# Side-chain replacements in a minibinder against YjaB

The target was YjaB, a putative N-acetyltransferase from Pseudomonadota.

Target sequence: MIREYKTEDTDALIAIWDNAEPLAHPFLSDDVRNQVRRDTANIYLPNAETWVLENEGAPVGFIAMIGTEIGGLFLAPSEQGKGMGRKMVDHIVAIKGPLTVEVFKDNKIGLPFYERYGFVIIGEGVFDASGDETFKMAMPAS

Its site combined helical residues (Gln35, Asp39, Ile43, Tyr44), strand residues (including Ile66 and Glu69) and loops carrying Asn47, Ala48 and the stretch from Asp128 to Ser130.

The starting binder had 92 residues: SINGMTPEELGREFSERKRELLRMIDESEYLSEEEKRELREEVNEVIRELYEWVEELKRMPGANRPQTADGLRLYIRFINLIYRVQRLARKR

Structure prediction before any mutation:
């Protein structure tokens, strides 16, 4: 079940983030990772439009939206590889239409996921906290 | 943290952060004069946009956290600018 974020979810979502983020972004330093963790808890989750994936009443993933941009998409590692990421993106597309996302070039999990979903690279960027390079990706307009 | 702050409190926070960022740039032993000029210009521009956003919030009944995508995106640009200045102006 996919539902809207509630403040009570924060600790559970940060736990998901803690387990999933290092798998996608092993190249980030601990200092940068800790900065992003604080920002996720204190800035992104409370202020973004965040949707929570539940399994048997427990949060197992989330997608945080900034307008039509995916700000973050995270799944508990035990739920990866089961089509749950696609289900979350499909849910948002049904509400908002075509989406964009910025993905680290070295993200060996996220970049292939977005490419298989149908996102195409439209540009490049840099993650300011670390200097790591990113791709800006978009779904084609329908 | 911007949660629970009034537009007036946000404006003061942005002014304090502006002063801190400009001091960090000015005092850096690691930035060239050209790099200092470029970073100062970017700080001034982002802060100007944040002040405009504060004025927009004052016109909203029951102004809260940035709930609009544009407001949140602007605030994230600000946070990222802080991180970039900290990375570039301090030790390499």
């Amino acid at each position: 079940m996919i539902r809207e974020y509630k403040t009570e979810d924060t600790d559970a979502l940060i736990a998901i983030w803690d387990n999933a983020e290092p798998l996608a972004h092993p190249f980030l330093s601990d200092d940068v990772r800790n900065q992003v963790r604080r920002d996720t808890a204190n800035i992104y989750l409370p202020n973004a439009e965040t949707w929570v994936l539940e399994n048997e009443g427990a949060p197992v993933g989330f997608i945080a939206m900034i307008g039509t941009e995916i700000g973050g998409l995270f799944l508990a590692p035990s739920e990866q590889g089961k089509g749950m990421g696609r289900k979350m993106v499909d849910h948002i597309v049904a509400i908002k239409g075509p989406l964009t996302v910025e993905v680290f070039k070295d993200n060996k999990i996220g970049l292939p996921f977005y490419e298989r979903y149908g996102f195409v690279i439209i540009g490049e960027g840099v993650f300011d906290a670390s200097g790591d390079e990113t791709f800006k990706m978009a779904m084609p307009a329908s | 943290s911007i949660n629970g702050m009034t537009p007036e409190e946000l404006g003061r926070e942005f002014s304090e952060r502006k002063r801190e960022l400009l001091r960090m740039i000015d005092e850096s032993e690691y930035l060239s004069e050209e790099e200092k000029r470029e970073l100062r210009e970017e700080v001034n521009e982002v802060i100007r946009e944040l002040y405009e956003w504060v004025e927009e919030l004052k016109r909203m009944p029951g102004a809260n956290r940035p709930q609009t995508a544009d407001g949140l995106r602007l605030y994230i640009r600000f946070i990222n600018l802080i991180y970039r200045v900290q990375r570039l102006a301090r030790k390499r």

The binder met YjaB through its third helix. Ala69, Leu72, Arg73, Tyr75 and Ile76 lay over the patch around target Ile43, Tyr44 and Ile66, while Asn80, Tyr83, Arg84 and Arg87 faced the region around target Asp128. All structures and effects described here came from computation, with no experimental measurement. Each candidate was compared with the working design, the best one up to that point.

## Arg84Asn and Arg87Met

This candidate was predicted to bind far more weakly. Binder Arg84 had formed a salt bridge with target Asp128, while Arg87 hydrogen-bonded to that residue's backbone and rested on Ser130. No reliable complex emerged afterwards, plausibly because two positive side chains had been removed beside an acidic loop.

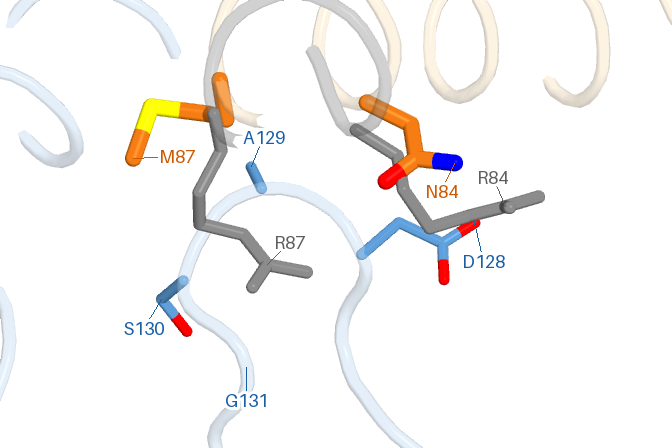
Arg87Met and Arg84Asn near target Asp128 and Ser130, with old side chains gray, new ones orange and target residues blue. Throughout, dashed lines are the polar contacts of just the one model drawn; the description keeps to bonds found in a majority of the models.

## Leu72Gln and Tyr83Arg

Computed binding fell sharply with these replacements. Binder Leu72 had nestled against target Asn47, Ala48 and Ile66, and Tyr83 had lain on Gln35 and Ala129 while hydrogen-bonding to Asp39. The candidate could not be placed with confidence. Losing either the leucine's nonpolar surface or the tyrosine's flat ring could have been responsible.

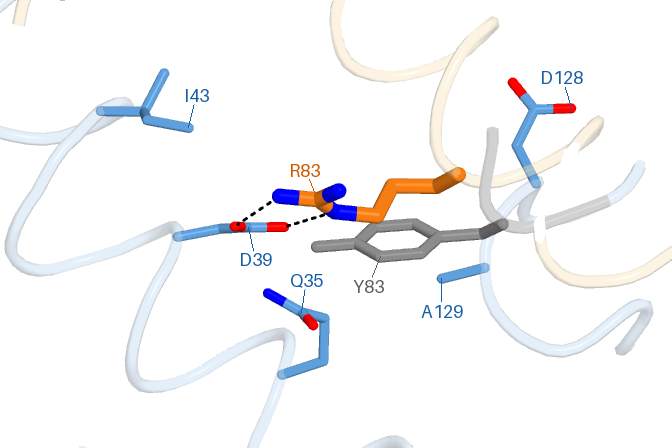
Tyr83Arg among target Gln35, Asp39 and Ala129.

## Leu72Glu and Arg73Gln

The pair was predicted to be severely damaging. Besides the packing of Leu72, it gave up binder Arg73, which had leaned on target Ile66, hydrogen-bonded to its backbone and formed a salt bridge with Glu69. The binding mode became uncertain. Burying a carboxylate against Ile66 would probably be costly, especially on an already acidic target.

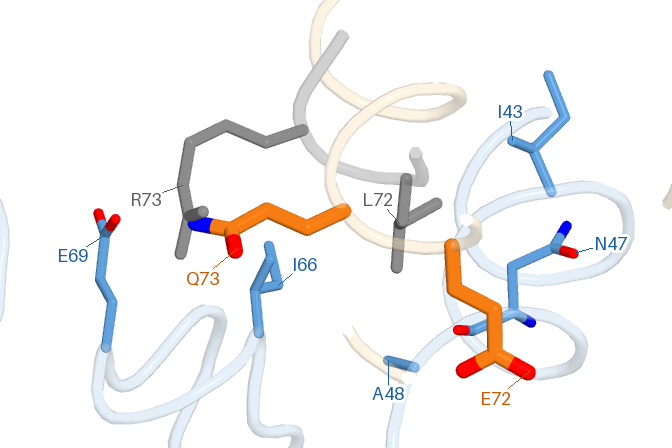
Leu72Glu and Arg73Gln beside target Asn47, Ala48, Ile66 and Glu69.

## Arg73Leu and Arg87Trp

Predicted binding was much weaker here, and no dependable pose was found. The binder's arginines had made polar contacts at opposite ends of the site, with target Glu69 and the backbones of Ile66 and Asp128. Leucine has no side-chain donor, and tryptophan's rigid ring may be a poor substitute for arginine's flexible reach.

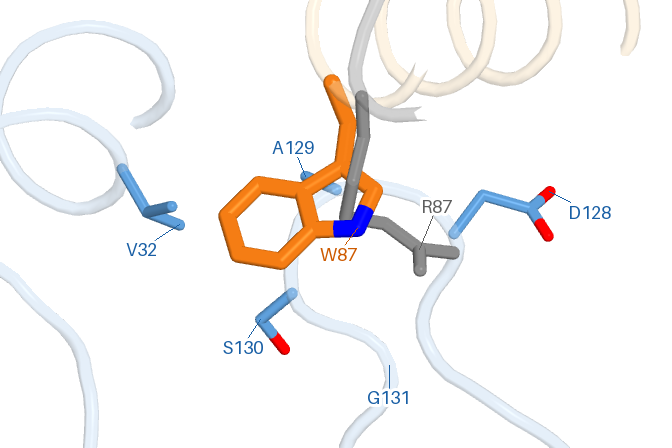
Arg87Trp beside the target loop from Asp128 to Gly131.

## Gln67Ile and Arg73Gln

This candidate was predicted to bind more tightly and became the working design. Binder Gln67, in a loop, had had no consistent partner, whereas isoleucine settled against target Asn47. Gln73 stayed on Ile66 but lost the arginine's backbone hydrogen bond and salt bridge, and Arg87 picked up Gly131. The added packing may have outweighed those losses, although the replacements were not separated.

Gln73's presence in this improved design also suggested that Leu72Glu had been the main problem in their earlier pairing.

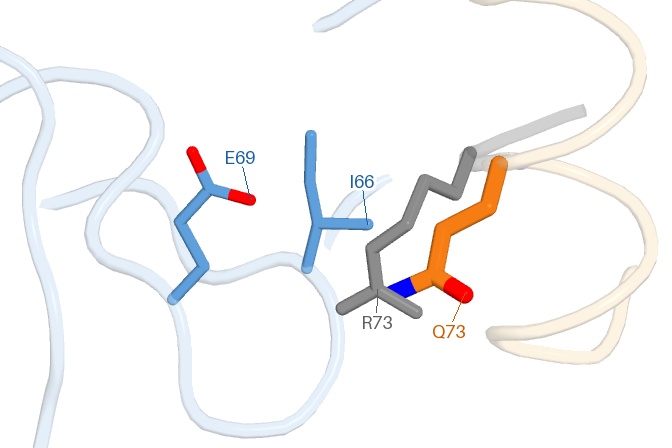
Arg73Gln next to target Ile66 and Glu69.

## Glu33Asp and Tyr75Leu

Computed binding went down. Binder position 33, in the second helix, had no lasting contact with YjaB in either form, and Leu75 lay against target Ile43 as the tyrosine had. The contacts therefore did not explain the decline. Leucine may have covered Ile43 less well, or aspartate, a poorer helix former, may have unsettled the binder.

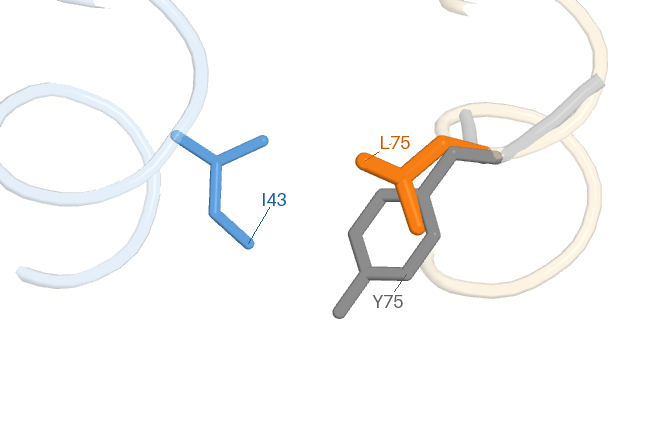
Tyr75Leu beside target Ile43.

## Leu72Asn and Asn80Lys

These replacements were predicted to weaken binding greatly. Binder Leu72 had covered target Asn47, Ala48 and Ile66, and Asn80 had touched Asp128, but the candidate had no trustworthy pose. Lysine near an aspartate looked electrostatically reasonable, so the polar asparagine at 72 was the likelier cause, though crowding by lysine remained possible.

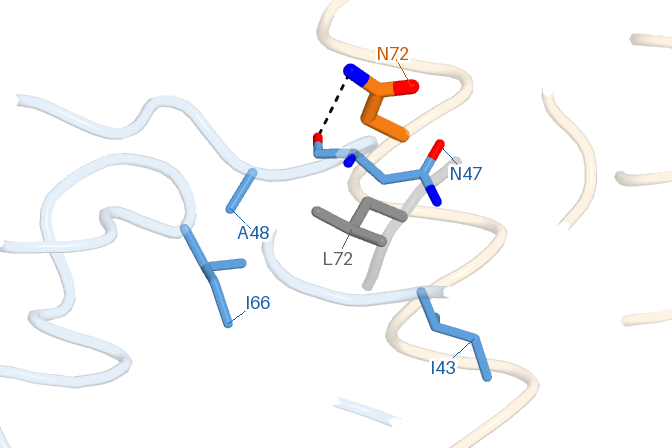
Leu72Asn among target Ile43, Asn47, Ala48 and Ile66.

## Gln73Tyr and Tyr75Met

A large drop in computed binding followed. Binder Tyr73 kept the glutamine's contact with target Ile66 and added hydrogen bonds to that residue's backbone and to Glu69. Met75, however, no longer held steadily to Ile43. The new hydrogen bonds may have been too little to compensate for taking the ring off that hydrophobic residue.

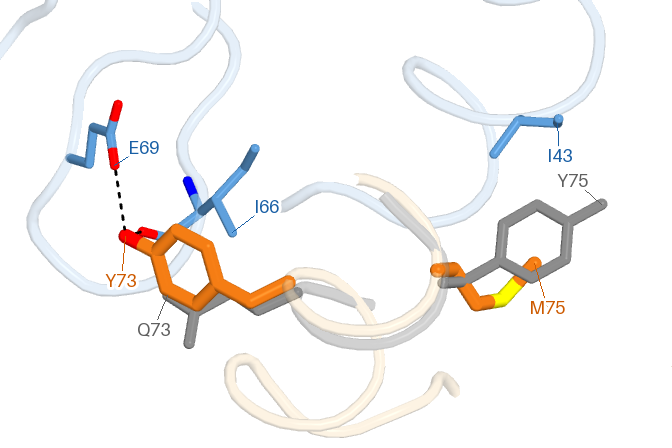
Gln73Tyr and Tyr75Met with target Ile43, Ile66 and Glu69.

## Leu72Ile and Arg84Phe

The candidate was predicted to bind much more weakly, and its position on YjaB was unresolved. Phenylalanine could not reproduce binder Arg84's salt bridge with target Asp128. Isoleucine kept position 72 hydrophobic, but it branches closer to the backbone and may have fitted Asn47, Ala48 and Ile66 poorly. Either change might have sufficed.

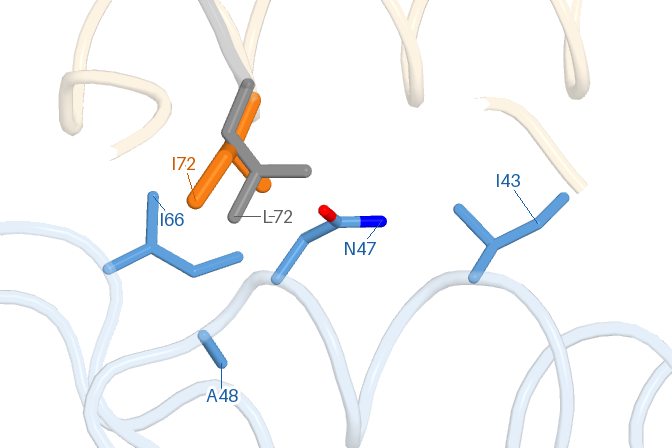
Leu72Ile facing target Asn47, Ala48 and Ile66.

## Gln73His and Tyr75His

The two histidines were predicted to be strongly damaging. Binder His73 remained on target Ile66 and gained a hydrogen bond to Glu69, and Ala69 also met Ile66. His75 only grazed Ile43, where tyrosine had packed properly. Again, gains at 73 accompanied a loss at 75, suggesting that Ile43 needed a larger, less polar ring.

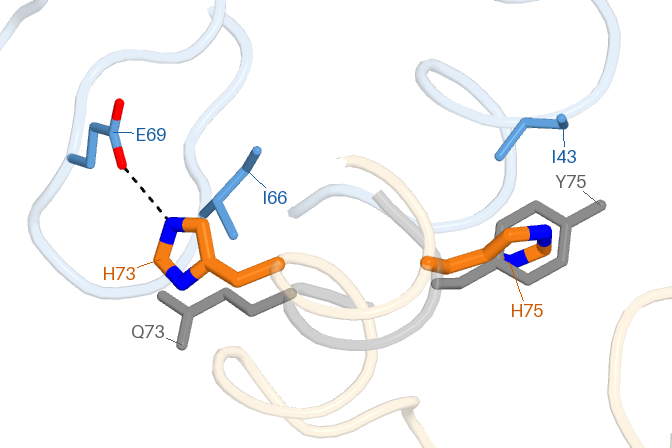
Gln73His and Tyr75His near target Ile43, Ile66 and Glu69.

## Ile79Val and Arg84Lys

Computed binding went up, and both replacements were carried forward. Binder Ile79 had rested on target Ile43, while the shorter valine only brushed Ile43 and Asp39. Lys84 preserved both the packing and the salt bridge with Asp128.

Elsewhere, binder Ala69 met target Ile66 and Gln73 hydrogen-bonded to Glu69, but Asn80 left Asp128 and Arg87 left Gly131. Binder Glu42 also came close to the like-charged Asp128. The helix may have seated itself a little differently, but these mixed changes gave no clear reason for the gain.

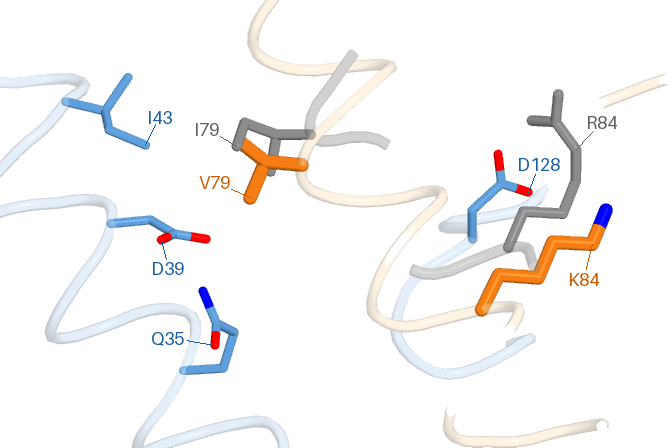
Arg84Lys and Ile79Val with target Asp39, Ile43 and Asp128.

## Ile2Leu and Tyr83Phe

Predicted binding dropped steeply. Binder loop position 2 merely skimmed target Asn47 with either residue. In the working design, Tyr83 had been hydrogen-bonding to Gln35. Phenylalanine kept the packing on Gln35 and Ala129 and reached Asp31 and Val32, but lacked that bond. The hydroxyl thus seemed more valuable than the additional neighbours.

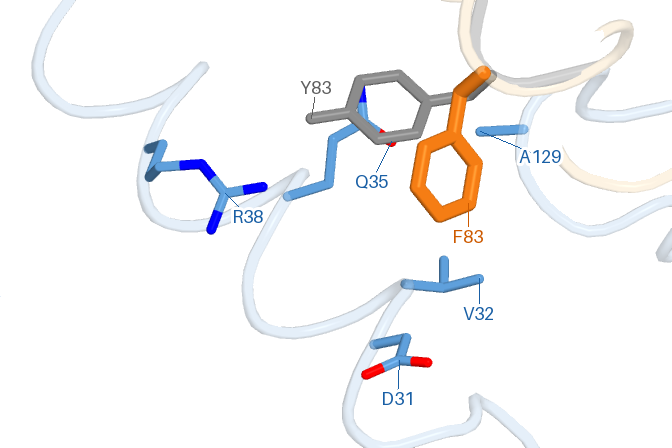
Tyr83Phe among target Asp31, Val32, Gln35 and Ala129.

## Lys84Glu and Arg87Pro

This combination was predicted to be very damaging and yielded no credible complex. Glutamate put a negative charge where binder Lys84 had paired with target Asp128. Proline removed Arg87's hydrogen bonds to the backbones of Asp128 and Ala129, and probably distorted the helix as well.

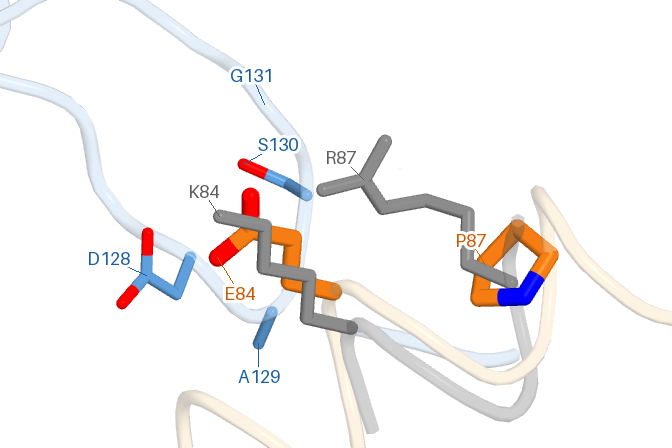
Arg87Pro and Lys84Glu overlaid on the working design's pose, beside target Asp128, Ala129 and Ser130.

## Ile2Met and Ile76Val

The candidate was predicted to bind more weakly. Binder Met2 was as marginal against target Asn47 as isoleucine had been, and Val76 still met Tyr44. With the partners unchanged, the cause was unclear, although valine is one carbon smaller and may have filled the space against the ring less completely.

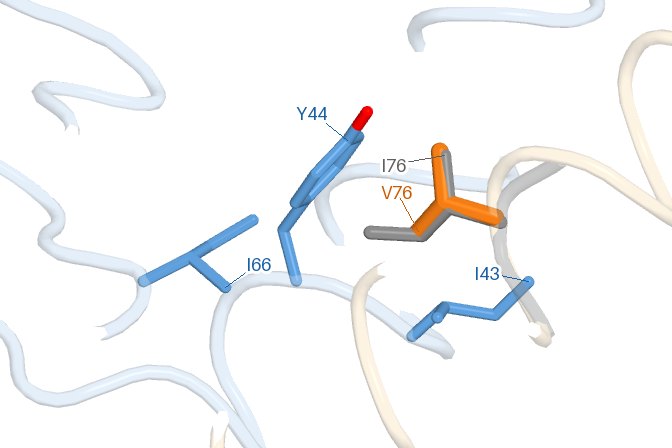
Ile76Val beside target Ile43, Tyr44 and Ile66.

## Leu72Phe and Lys84Arg

Computed binding declined with this pair. Binder Phe72 retained leucine's partners and extended to target Ile43 and Tyr44, while Arg84 kept the salt bridge with Asp128. Binder Asn80 and Tyr83 gained contact with Asp128, Arg87 regained Gly131, and Glu42 no longer sat near Asp128.

However, binder Ile67 lost target Asn47, and Ala69 lost Ile66. The bulkier ring may have lifted that end of the interface, though the return to arginine could also have contributed.

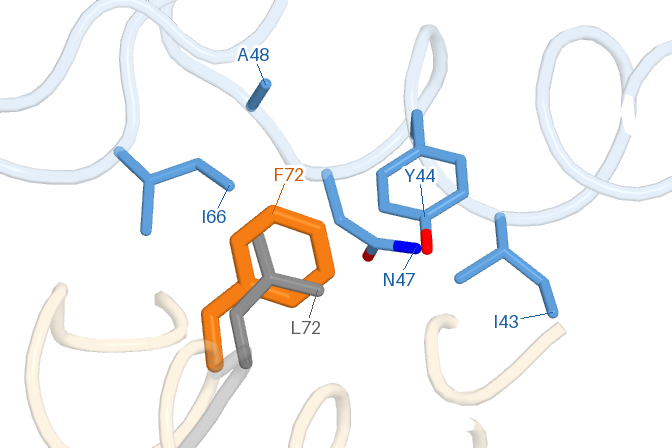
Leu72Phe among target Ile43, Tyr44, Asn47, Ala48 and Ile66.

## Ile2Lys and Leu72Pro

Binding was predicted to be far weaker, with no convincing placement on YjaB. Binder Ile2 had hardly engaged target Asn47, whereas Leu72 had been well seated against Asn47, Ala48 and Ile66. Proline was the more probable culprit, since it both shortens that side chain and interrupts helical hydrogen bonding.

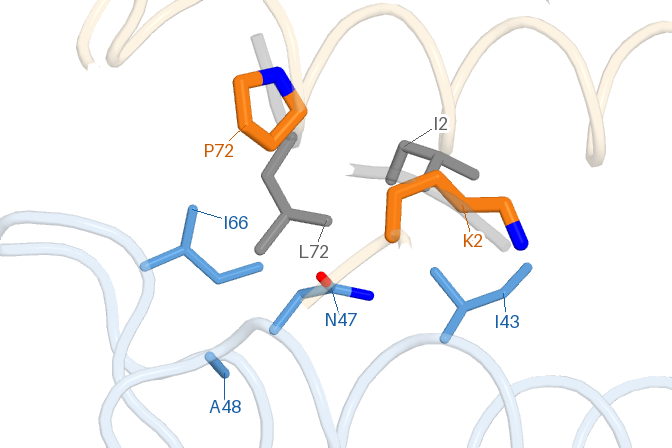
Leu72Pro and Ile2Lys superimposed on the working design's pose, with target Asn47, Ala48 and Ile66.

## Glu42Asn and Gln73Arg

These replacements were predicted to be advantageous and entered the working design. Binder Glu42, in the second helix, had been near target Asp128, and the neutral asparagine had no regular partner. Arg73 kept the packing on Ile66, recovered the bond to its backbone and turned glutamine's hydrogen bond with Glu69 into a salt bridge. Both changes suited an acidic surface, and their contributions could not be separated.

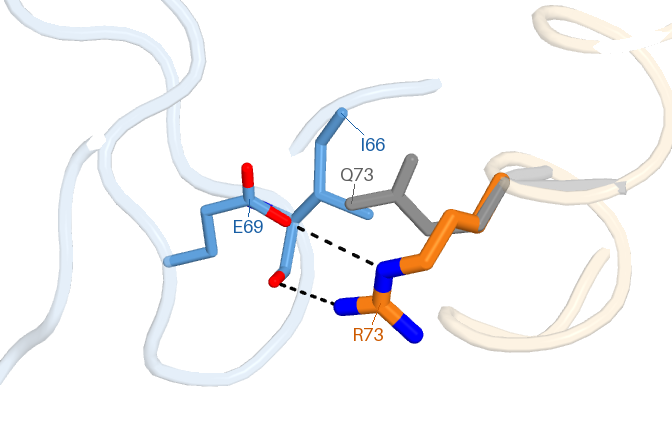
Gln73Arg beside target Ile66 and Glu69.

## Tyr83Trp and Arg87Lys

Computed binding went down by a wide margin. Binder Tyr83 had been packed against and hydrogen-bonded to target Asp39. Tryptophan lost Asp39, kept Gln35 and Ala129, reached Asp31 and Val32, and bonded to the Ala129 backbone instead. Lys87 scarcely reached Ala129 and Ser130 and lacked the arginine's backbone hydrogen bonds, suggesting that positive charge alone was insufficient there.

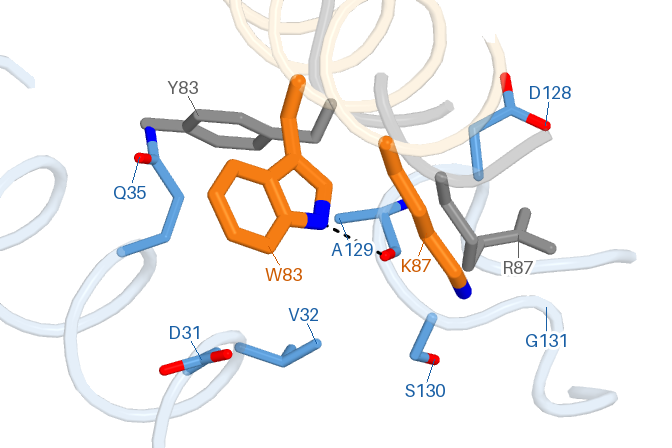
Tyr83Trp and Arg87Lys near target Gln35, Asp128, Ala129 and Ser130.

## The resulting design

The best design overall carried Glu42Asn, Gln67Ile, Ile79Val and Arg84Lys, with Arg73 restored. It was predicted to bind far more tightly than the starting binder, and its interface was modelled with confidence. In that model, binder Val79 packed against target Ile43, and Lys84 lay against Asp128 without a clear salt bridge.

Final sequence: SINGMTPEELGREFSERKRELLRMIDESEYLSEEEKRELRENVNEVIRELYEWVEELKRMPGANRPITADGLRLYIRFVNLIYKVQRLARKR

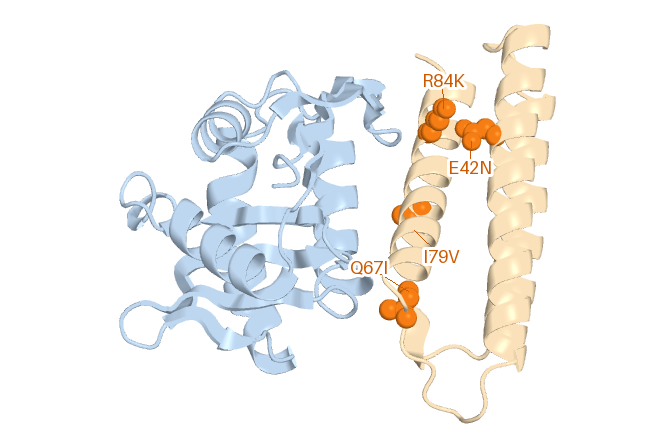
The whole final complex, with YjaB pale blue, the binder pale orange and side chains that differ from the start as orange spheres.

## What YjaB wants from a binder

The predictions favored closely fitted hydrophobic side chains on the binder's third helix: Leu72 against target Asn47, Ala48 and Ile66, Tyr75 against Ile43, and Ile76 against Tyr44. The smaller Val79 beside Ile43 and the loop residue Ile67 on Asn47 both arrived in improved designs.

Around that patch, they favored hydrogen-bond donors and positive charge: binder Arg73 for target Glu69 and the Ile66 backbone, Tyr83 with its hydroxyl for Asp39 or Gln35, a basic residue at 84 for Asp128, and Arg87 for the backbone of the Asp128 loop.

The models argued against polar or differently shaped residues at binder position 72, giving up either tyrosine or Arg87, acidic side chains near target Asp128, and proline in the contact helix. Extra contacts did not by themselves raise computed binding. Because every candidate combined two replacements, these preferences for individual positions remain inferences.